The target is N-acetylmuramoyl-L-alanine amidase.

Target sequence: MGRRIKHTSRDVEELSRLMLAEATGEGVQGMNMVGTVVSNRVEADCAPDFKGLRNIRHAIYQTIPGTGIPHFEPVLNGTLYTQRPKEADLQRARRLLNGHREPRSRMSLWFFNPSPGKRFRAPCTQTMPRSPMTTFDFAHKNHCFYVAVPGYCPEFYR

Starting minibinder: SRFFFALSLFARFAENAKSEEELRRIFERTKRLIRSVGDSEEELRLALRLLRRVFDYYMRKLRR

Computed backbone of the complex, before any changes:
Amino acid sequence: MGRRIKHTSRDVEELSRLMLAEATGEGVQGMNMVGTVVSNRVEADCAPDFKGLRNIRHAIYQTIPGTGIPHFEPVLNGTLYTQRPKEADLQRARRLLNGHREPRSRMSLWFFNPSPGKRFRAPCTQTMPRSPMTTFDFAHKNHCFYVAVPGYCPEFYR
Amino acid sequence: SRFFFALSLFARFAENAKSEEELRRIFERTKRLIRSVGDSEEELRLALRLLRRVFDYYMRKLRR
């Protein structure tokens, strides 16, 4: 479904760790949706946000330029490194790197949990400012997923 | 990734800001977003501290 991303076994492990850290509470489908977003960023290879991501580690460890602040909270707070993937977790990440994509998030480039660990949730469109680059697409459990606006990253959205 | 999407969006807007005034407007709007989402005082302080770091970076870049 998507383009295969060249990878090592370490890449499989690190993607599985991010999927666990971001989305264990969202179920298998939610973890696949999140892993699909990370894979989409590499596949998109589009300016200005995702140009030059040549492998999954580039996407996982990407920082805001000049600041050292990572795009993904588990990289900053260390929960990426405390995950212990089982074989099923590794297989899910491997399938994504081999070209599988979760269909619902196939075109998503961003995700966001507006109320982590809380029983109430703010609406996805109320808690994220409108952006000239992103449009809300859908929610899955506690996560909101976003696509690019028309004209942004056209190679990915053919 | 409660605040990190907001930080990424801020950085994208800030990259395109044409003036210090525009950058400050984007910064203030992002602060309001972060305050509306955060539930823990500790997490809110972290998010605002990180946002300040990104803002300072882009302010320096504009002034060059």

Every structure and every effect on binding described here comes from computation, not experiment.

The first variant combines Phe5→Val, Arg29→Met and Tyr57→Glu. Binder Phe5 nestles among target Trp110, Phe112, Met128, Thr134 and Tyr146, Tyr57 covers the target's Pro65–Thr67 loop, and Arg29 has no steady partner. Is affinity expected to increase?

Result: No, a decrease is expected. No reliable pose emerges, perhaps because two aromatic contacts go at once.

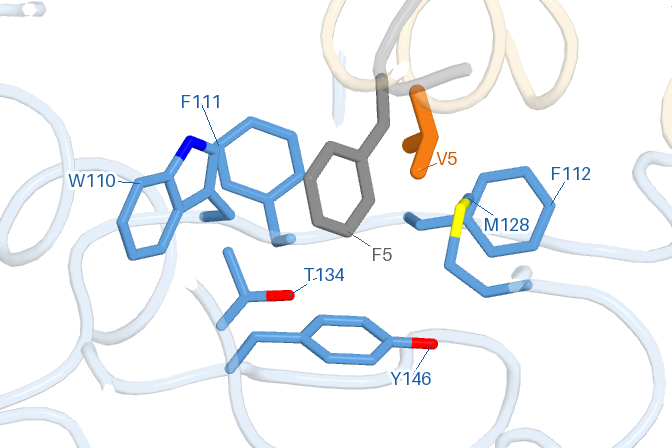
Phe5→Val overlaid on the earlier pose near target Trp110, Phe112 and Tyr146, with the old side chain gray, the new one orange and target residues blue. Throughout, dashed lines are the polar contacts of just the one model drawn; only those that persist from model to model count as bonds in the text.

Binder Phe4 lies along target Ile69–Glu73 and Leu76, while Arg12 forms a salt bridge with target Asp49. How does a Phe4→Glu, Arg12→Met variant bind compared with the start?

Result: More weakly, by prediction. Its placement is uncertain, but methionine cannot keep the salt bridge, and target Glu73 may repel the glutamate.

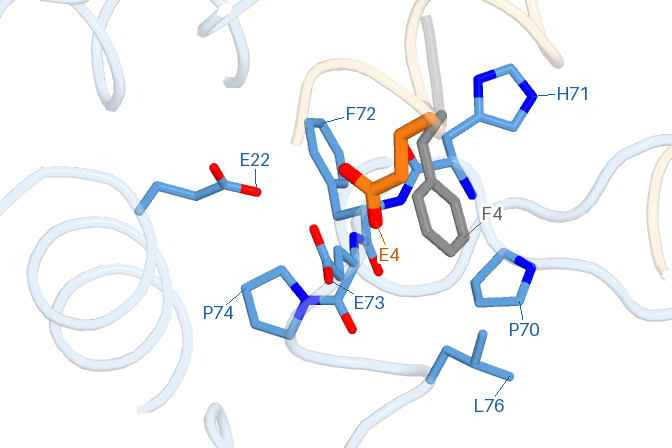
Phe4→Glu on the earlier pose, beside target His71, Phe72 and Glu73.

Binder Val37 grazes target Phe112, Pro114 and Thr127, Asp39 has no lasting contact, and Tyr57 rests on target Pro65–Thr67. Do Val37→Leu, Asp39→Thr and Tyr57→Arg improve, impair or maintain binding?

Result: They likely impair it. Losing the ring against that loop is a possible cause, though no dependable pose confirms it.

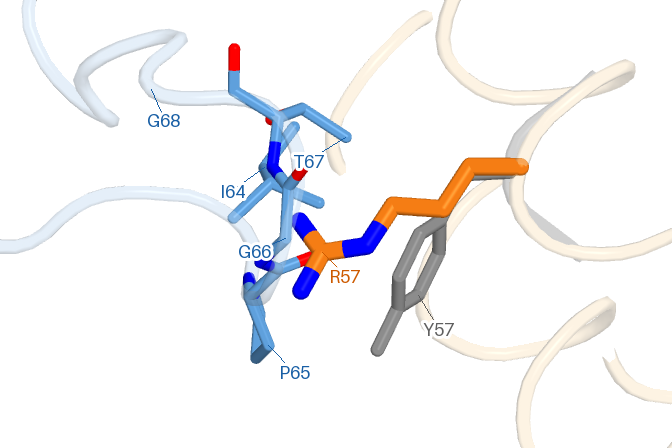
Tyr57→Arg on the earlier pose, beside target Pro65, Gly66 and Thr67.

Is binding diminished by Phe4→Ile alone, which removes the binder's ring from target Ile69–Glu73 and Leu76?

Result: No, predicted binding is about the same. Isoleucine still reaches target His71, Glu73 and Leu76, suggesting the ring is dispensable. The start remains the working design.

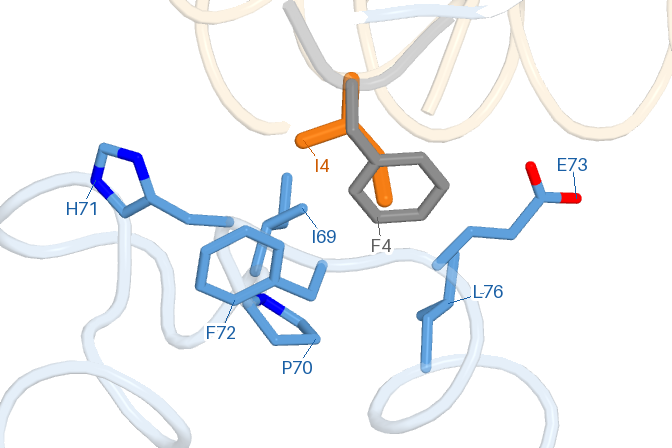
Phe4→Ile beside target His71, Glu73 and Leu76.

Binder Ala6 only brushes target Met128. Which way does affinity move with Ala6→Phe?

Result: Upward, in the prediction, and Phe6 joins the working design. The ring meets target Phe112, probably burying hydrophobic surface beyond alanine's reach, although binder Leu33 loses touch with target Pro129.

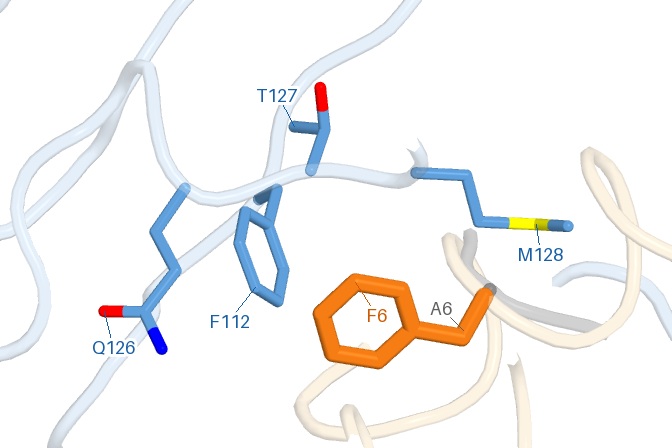
Ala6→Phe near target Phe112 and Met128.

Binder Phe5 now sits against target Trp110, Phe112 and Tyr146. Would Phe5→Asp be a gain or a loss?

Result: A large predicted loss, with no trustworthy pose. Burying a carboxylate among aromatic rings means stripping away its water for little return, which probably adds to the cost of losing the phenyl ring.

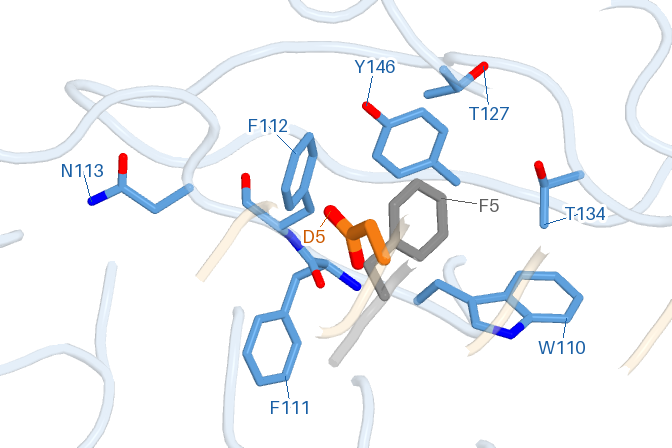
Phe5→Asp on the earlier pose, among target Trp110, Phe112 and Tyr146.

In the binder's third helix, Leu50 touches target Ile69 and Tyr57 covers target Pro65–Thr67. Are Leu50→Val and Tyr57→Leu expected to raise affinity?

Result: No, a steep drop is expected. The pose is unresolved, but both side chains shrink and may no longer reach the target loop.

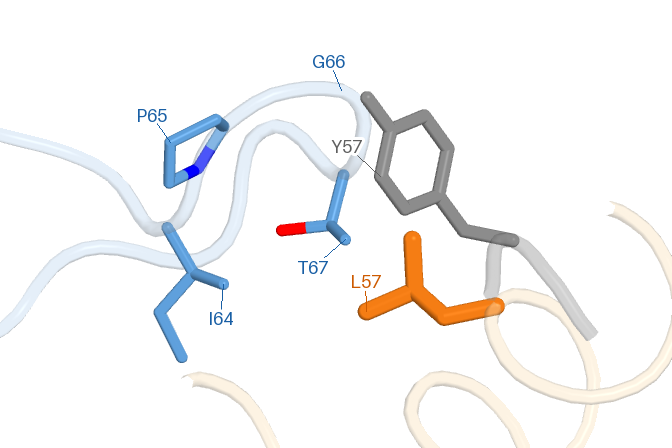
Tyr57→Leu on the earlier pose, beside target Ile64–Thr67.

Binder Phe4 lines target Ile69–Glu73 and Leu76, and Asp39 skims target Pro116. How does a Phe4→Ser, Asp39→Glu variant compare with the working design?

Result: It is predicted to bind more weakly and cannot be placed reliably. Polar serine may suit this patch poorly, though the glutamate could also be responsible.

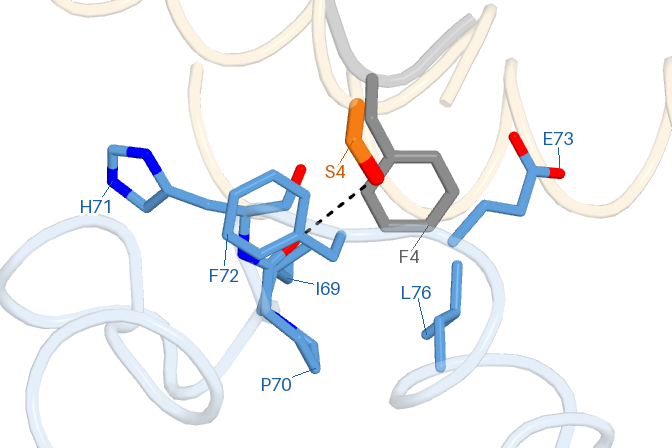
Phe4→Ser beside target Ile69–Glu73 and Leu76.

Binder Ser8 barely reaches target Ile64, His71 and Met133, while Leu33 leans on target Thr127 and Met128. Do Ser8→Ile and Leu33→Glu improve, impair or maintain binding?

Result: A large improvement is predicted, and both are carried forward. Ile8 presses against target His71, while Glu33 contacts target Met128 and Pro129 and hydrogen-bonds to the backbone of Arg130. Binder Phe5, Phe6 and Leu9 also gain contact with Pro129. Closer packing and the new hydrogen bond may both help, but their shares cannot be separated.

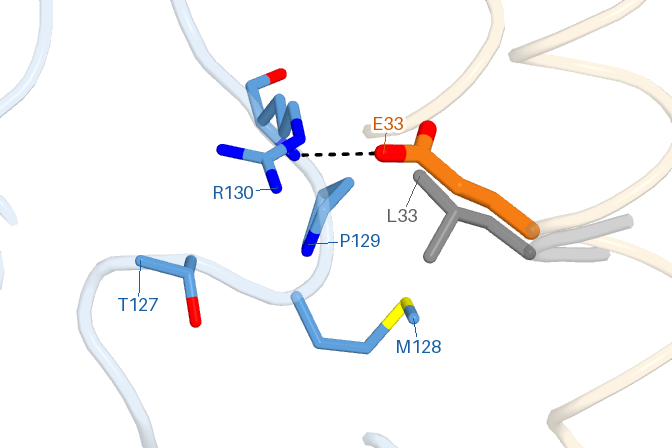
Leu33→Glu beside target Thr127–Arg130.

Binder Phe4 still lies along target Ile69–Glu73 and Leu76, and Arg12 pairs with target Asp49. Is binding diminished by Phe4→Tyr with Arg12→Glu?

Result: Yes, sharply, in the model. Tyr4 hydrogen-bonds to the backbone of target Pro70, but Glu12 puts a negative charge beside Asp49, and binder Phe5 loses target Trp110 and Thr134. Turning a salt bridge into a repulsion is a plausible cause.

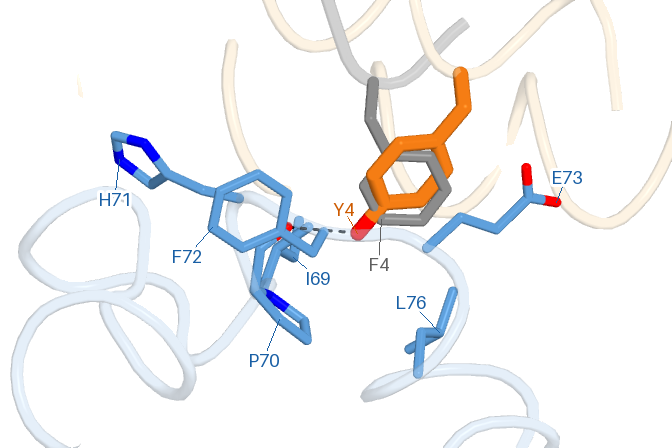
Phe4→Tyr near target Pro70, Phe72, Glu73 and Leu76.

Binder Arg2 hydrogen-bonds to the backbone of target Pro114, Phe6 contacts target Phe112, Met128 and Pro129, and Val54 meets target Ile64 and Thr67. Where does affinity go with Arg2→Tyr, Phe6→Val and Val54→Leu?

Result: Far downward, as computed. Leu54 adds target Ile69, but Val6 keeps only Met128, and binder positions 2 and 33 lose their hydrogen bonds to the target backbone. Those losses probably outweigh the new packing.

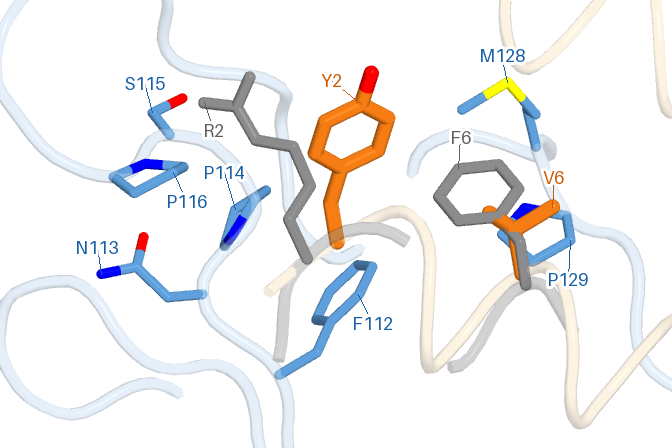
Arg2→Tyr and Phe6→Val near target Phe112, Pro114 and Met128.

Binder Phe5 occupies the target's Trp110, Phe112 and Tyr146 pocket, while Leu7 grazes target Ile64 and Ile69. Would Phe5→Met with Leu7→Arg be a gain or a loss?

Result: A heavy predicted loss, without a settled pose. Flexible methionine may replace the ring poorly, and arginine brings charge close to nonpolar residues.

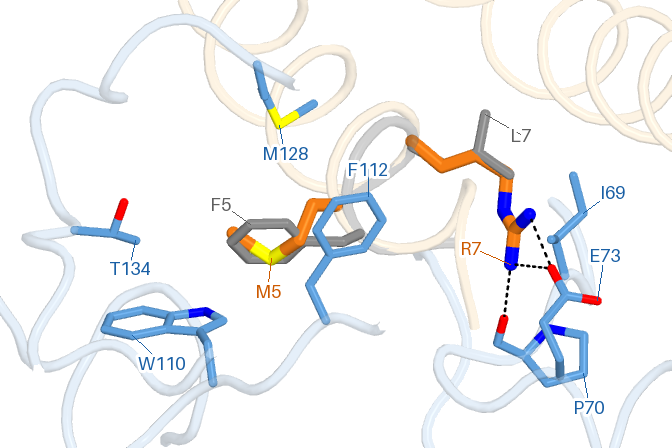
Phe5→Met and Leu7→Arg near target Ile69, Trp110 and Phe112.

Binder Arg2 and Glu33 hydrogen-bond to the target backbone at Pro114 and Arg130 respectively, and Tyr57 covers target Pro65–Thr67. Should Arg2→Met, Glu33→Phe and Tyr57→Leu increase affinity?

Result: No, a large decrease is expected. The geometry is uncertain, but neither methionine nor phenylalanine can supply those side-chain hydrogen bonds, and leucine lacks tyrosine's flat face.

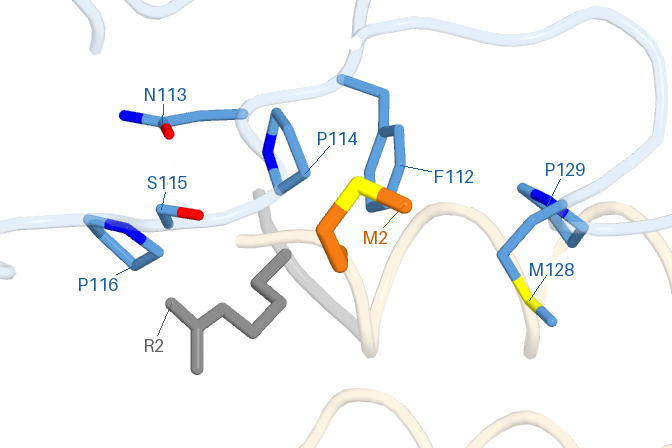
Arg2→Met on the earlier pose, beside target Pro114, Ser115 and Pro116.

Binder Phe5, Arg12 and Tyr57 engage the target's aromatic pocket, Asp49 and Pro65–Thr67 respectively. How does a Phe5→Leu, Arg12→Tyr, Tyr57→Asp variant compare with the working design?

Result: Its predicted binding is far weaker, and no clear pose emerges. Three separate patches change, so none can take the blame alone.

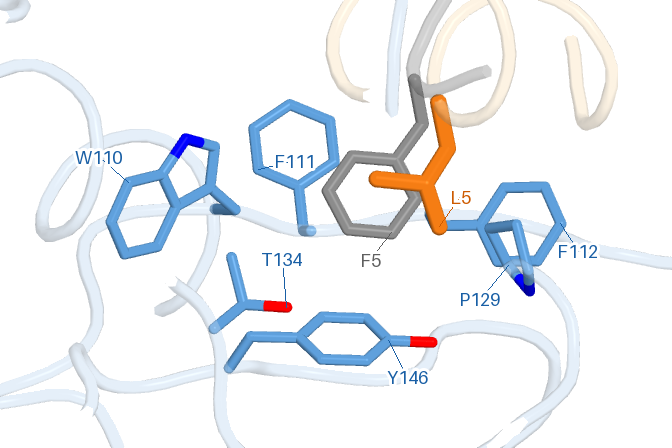
Phe5→Leu on the earlier pose, among target Trp110, Phe112 and Tyr146.

Binder Phe4 spans target Ile69–Glu73 and Leu76, Phe13 rests on target Arg130–Pro132, and Gly38 brushes target Lys118. Do Phe4→Ala, Phe13→Met and Gly38→Ile improve, impair or maintain binding?

Result: They are predicted to improve it, and all three enter the working design. Met13 contacts target Pro132 and Met133, while Ile38 still only skims Lys118. The backbones of binder Ala4 and Arg2 hydrogen-bond to target Glu73, and binder Ser1 bonds to target Glu22 and Asn113. A smaller residue 4 may let the start of the helix settle closer, though no variant isolates this.

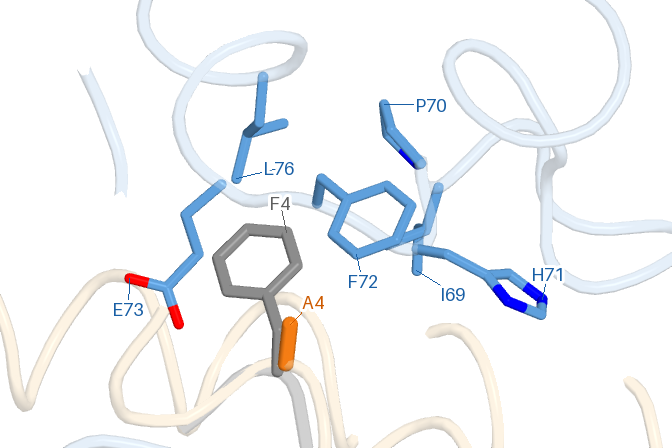
Phe4→Ala beside target His71, Phe72 and Glu73.

Binder Leu46 makes only glancing contact with target Leu76. Is binding diminished by Leu46→Met?

Result: No, it is predicted to hold about level, and Leu46 stays. Methionine finds no steady partner, consistent with a peripheral position.

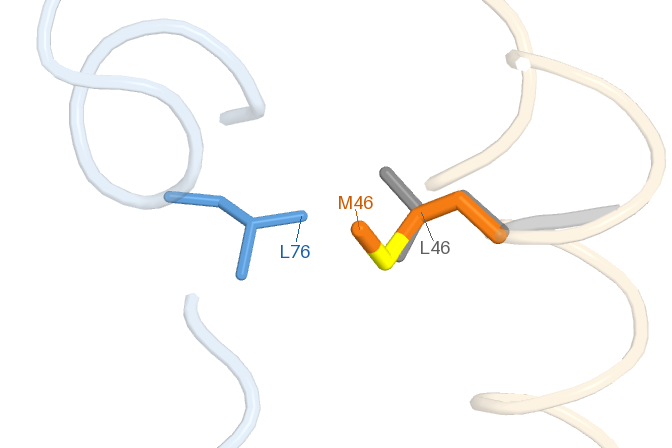
Leu46→Met near target Leu76.

Binder Arg2 now touches target Pro116 and bonds through its backbone to target Glu73. Which way does affinity move with Arg2→Phe?

Result: Predicted affinity essentially stays put, so Arg2 remains. Phenylalanine keeps both interactions and adds target Pro114, suggesting that the backbone now matters more here than the side chain.

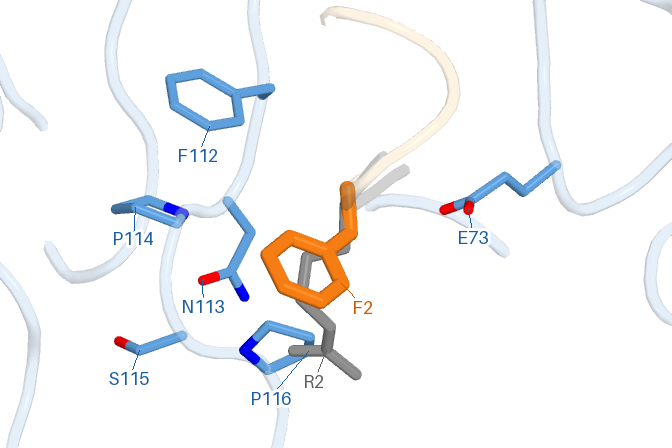
Arg2→Phe near target Glu73, Pro114 and Pro116.

Binder Phe5 contacts target Trp110, Phe112, Pro129 and Tyr146, and Leu7 skims target Ile64 and Ile69. Would Phe5→Trp with Leu7→Met be a gain or a loss?

Result: A large computed loss. Trp5 keeps those partners and adds target Thr134, while Met7 stays marginal, so the local contacts do not explain it. The bigger ring may shift the helix, since binder Ala4 loses its bond to target Glu73 and binder Met13 leaves target Met133.

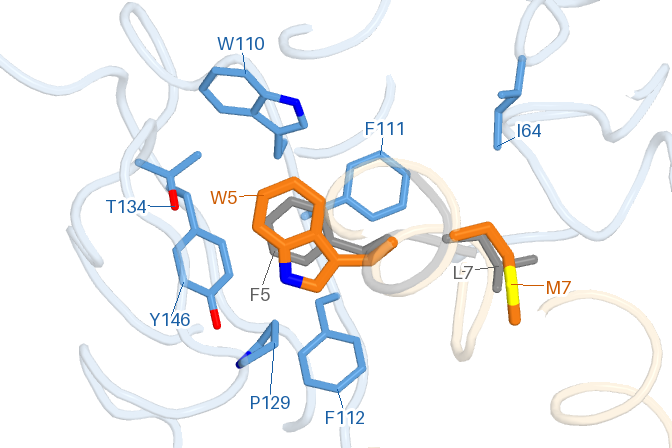
Phe5→Trp and Leu7→Met near target Ile64, Trp110, Phe112 and Tyr146.

The best design overall carries Phe4→Ala, Ala6→Phe, Ser8→Ile, Phe13→Met, Leu33→Glu and Gly38→Ile. Its interface is modelled with confidence, and its predicted binding is far better than the start's.

Final sequence: SRFAFFLILFARMAENAKSEEELRRIFERTKREIRSVIDSEEELRLALRLLRRVFDYYMRKLRR

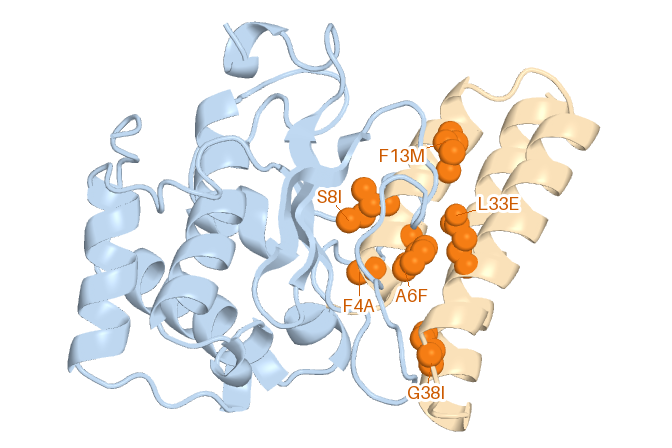
The final complex, with the target pale blue, the binder pale orange and side chains that differ from the start as orange spheres.

For this target, the predictions favor a first helix with phenylalanine at position 5, facing target Trp110, Phe112 and Tyr146, and another at 6, against target Phe112, Met128 and Pro129. On evidence from combined substitutions, they also favor binder Ile8 by target His71, Arg12 paired with target Asp49, Glu33 bonded to the backbone of target Arg130, and Tyr57 over target Pro65–Thr67. Binder position 4 needs no ring: isoleucine is tolerated, and alanine accompanies backbone hydrogen bonds to target Glu73. Positions 2 and 46 allow some latitude.

The predictions argue against replacing binder Phe5, whether with something smaller, larger or charged, and against giving up Tyr57, although most of those variants carry other substitutions too. With the same caution, they disfavor polar side chains at position 4 and an acid facing target Asp49.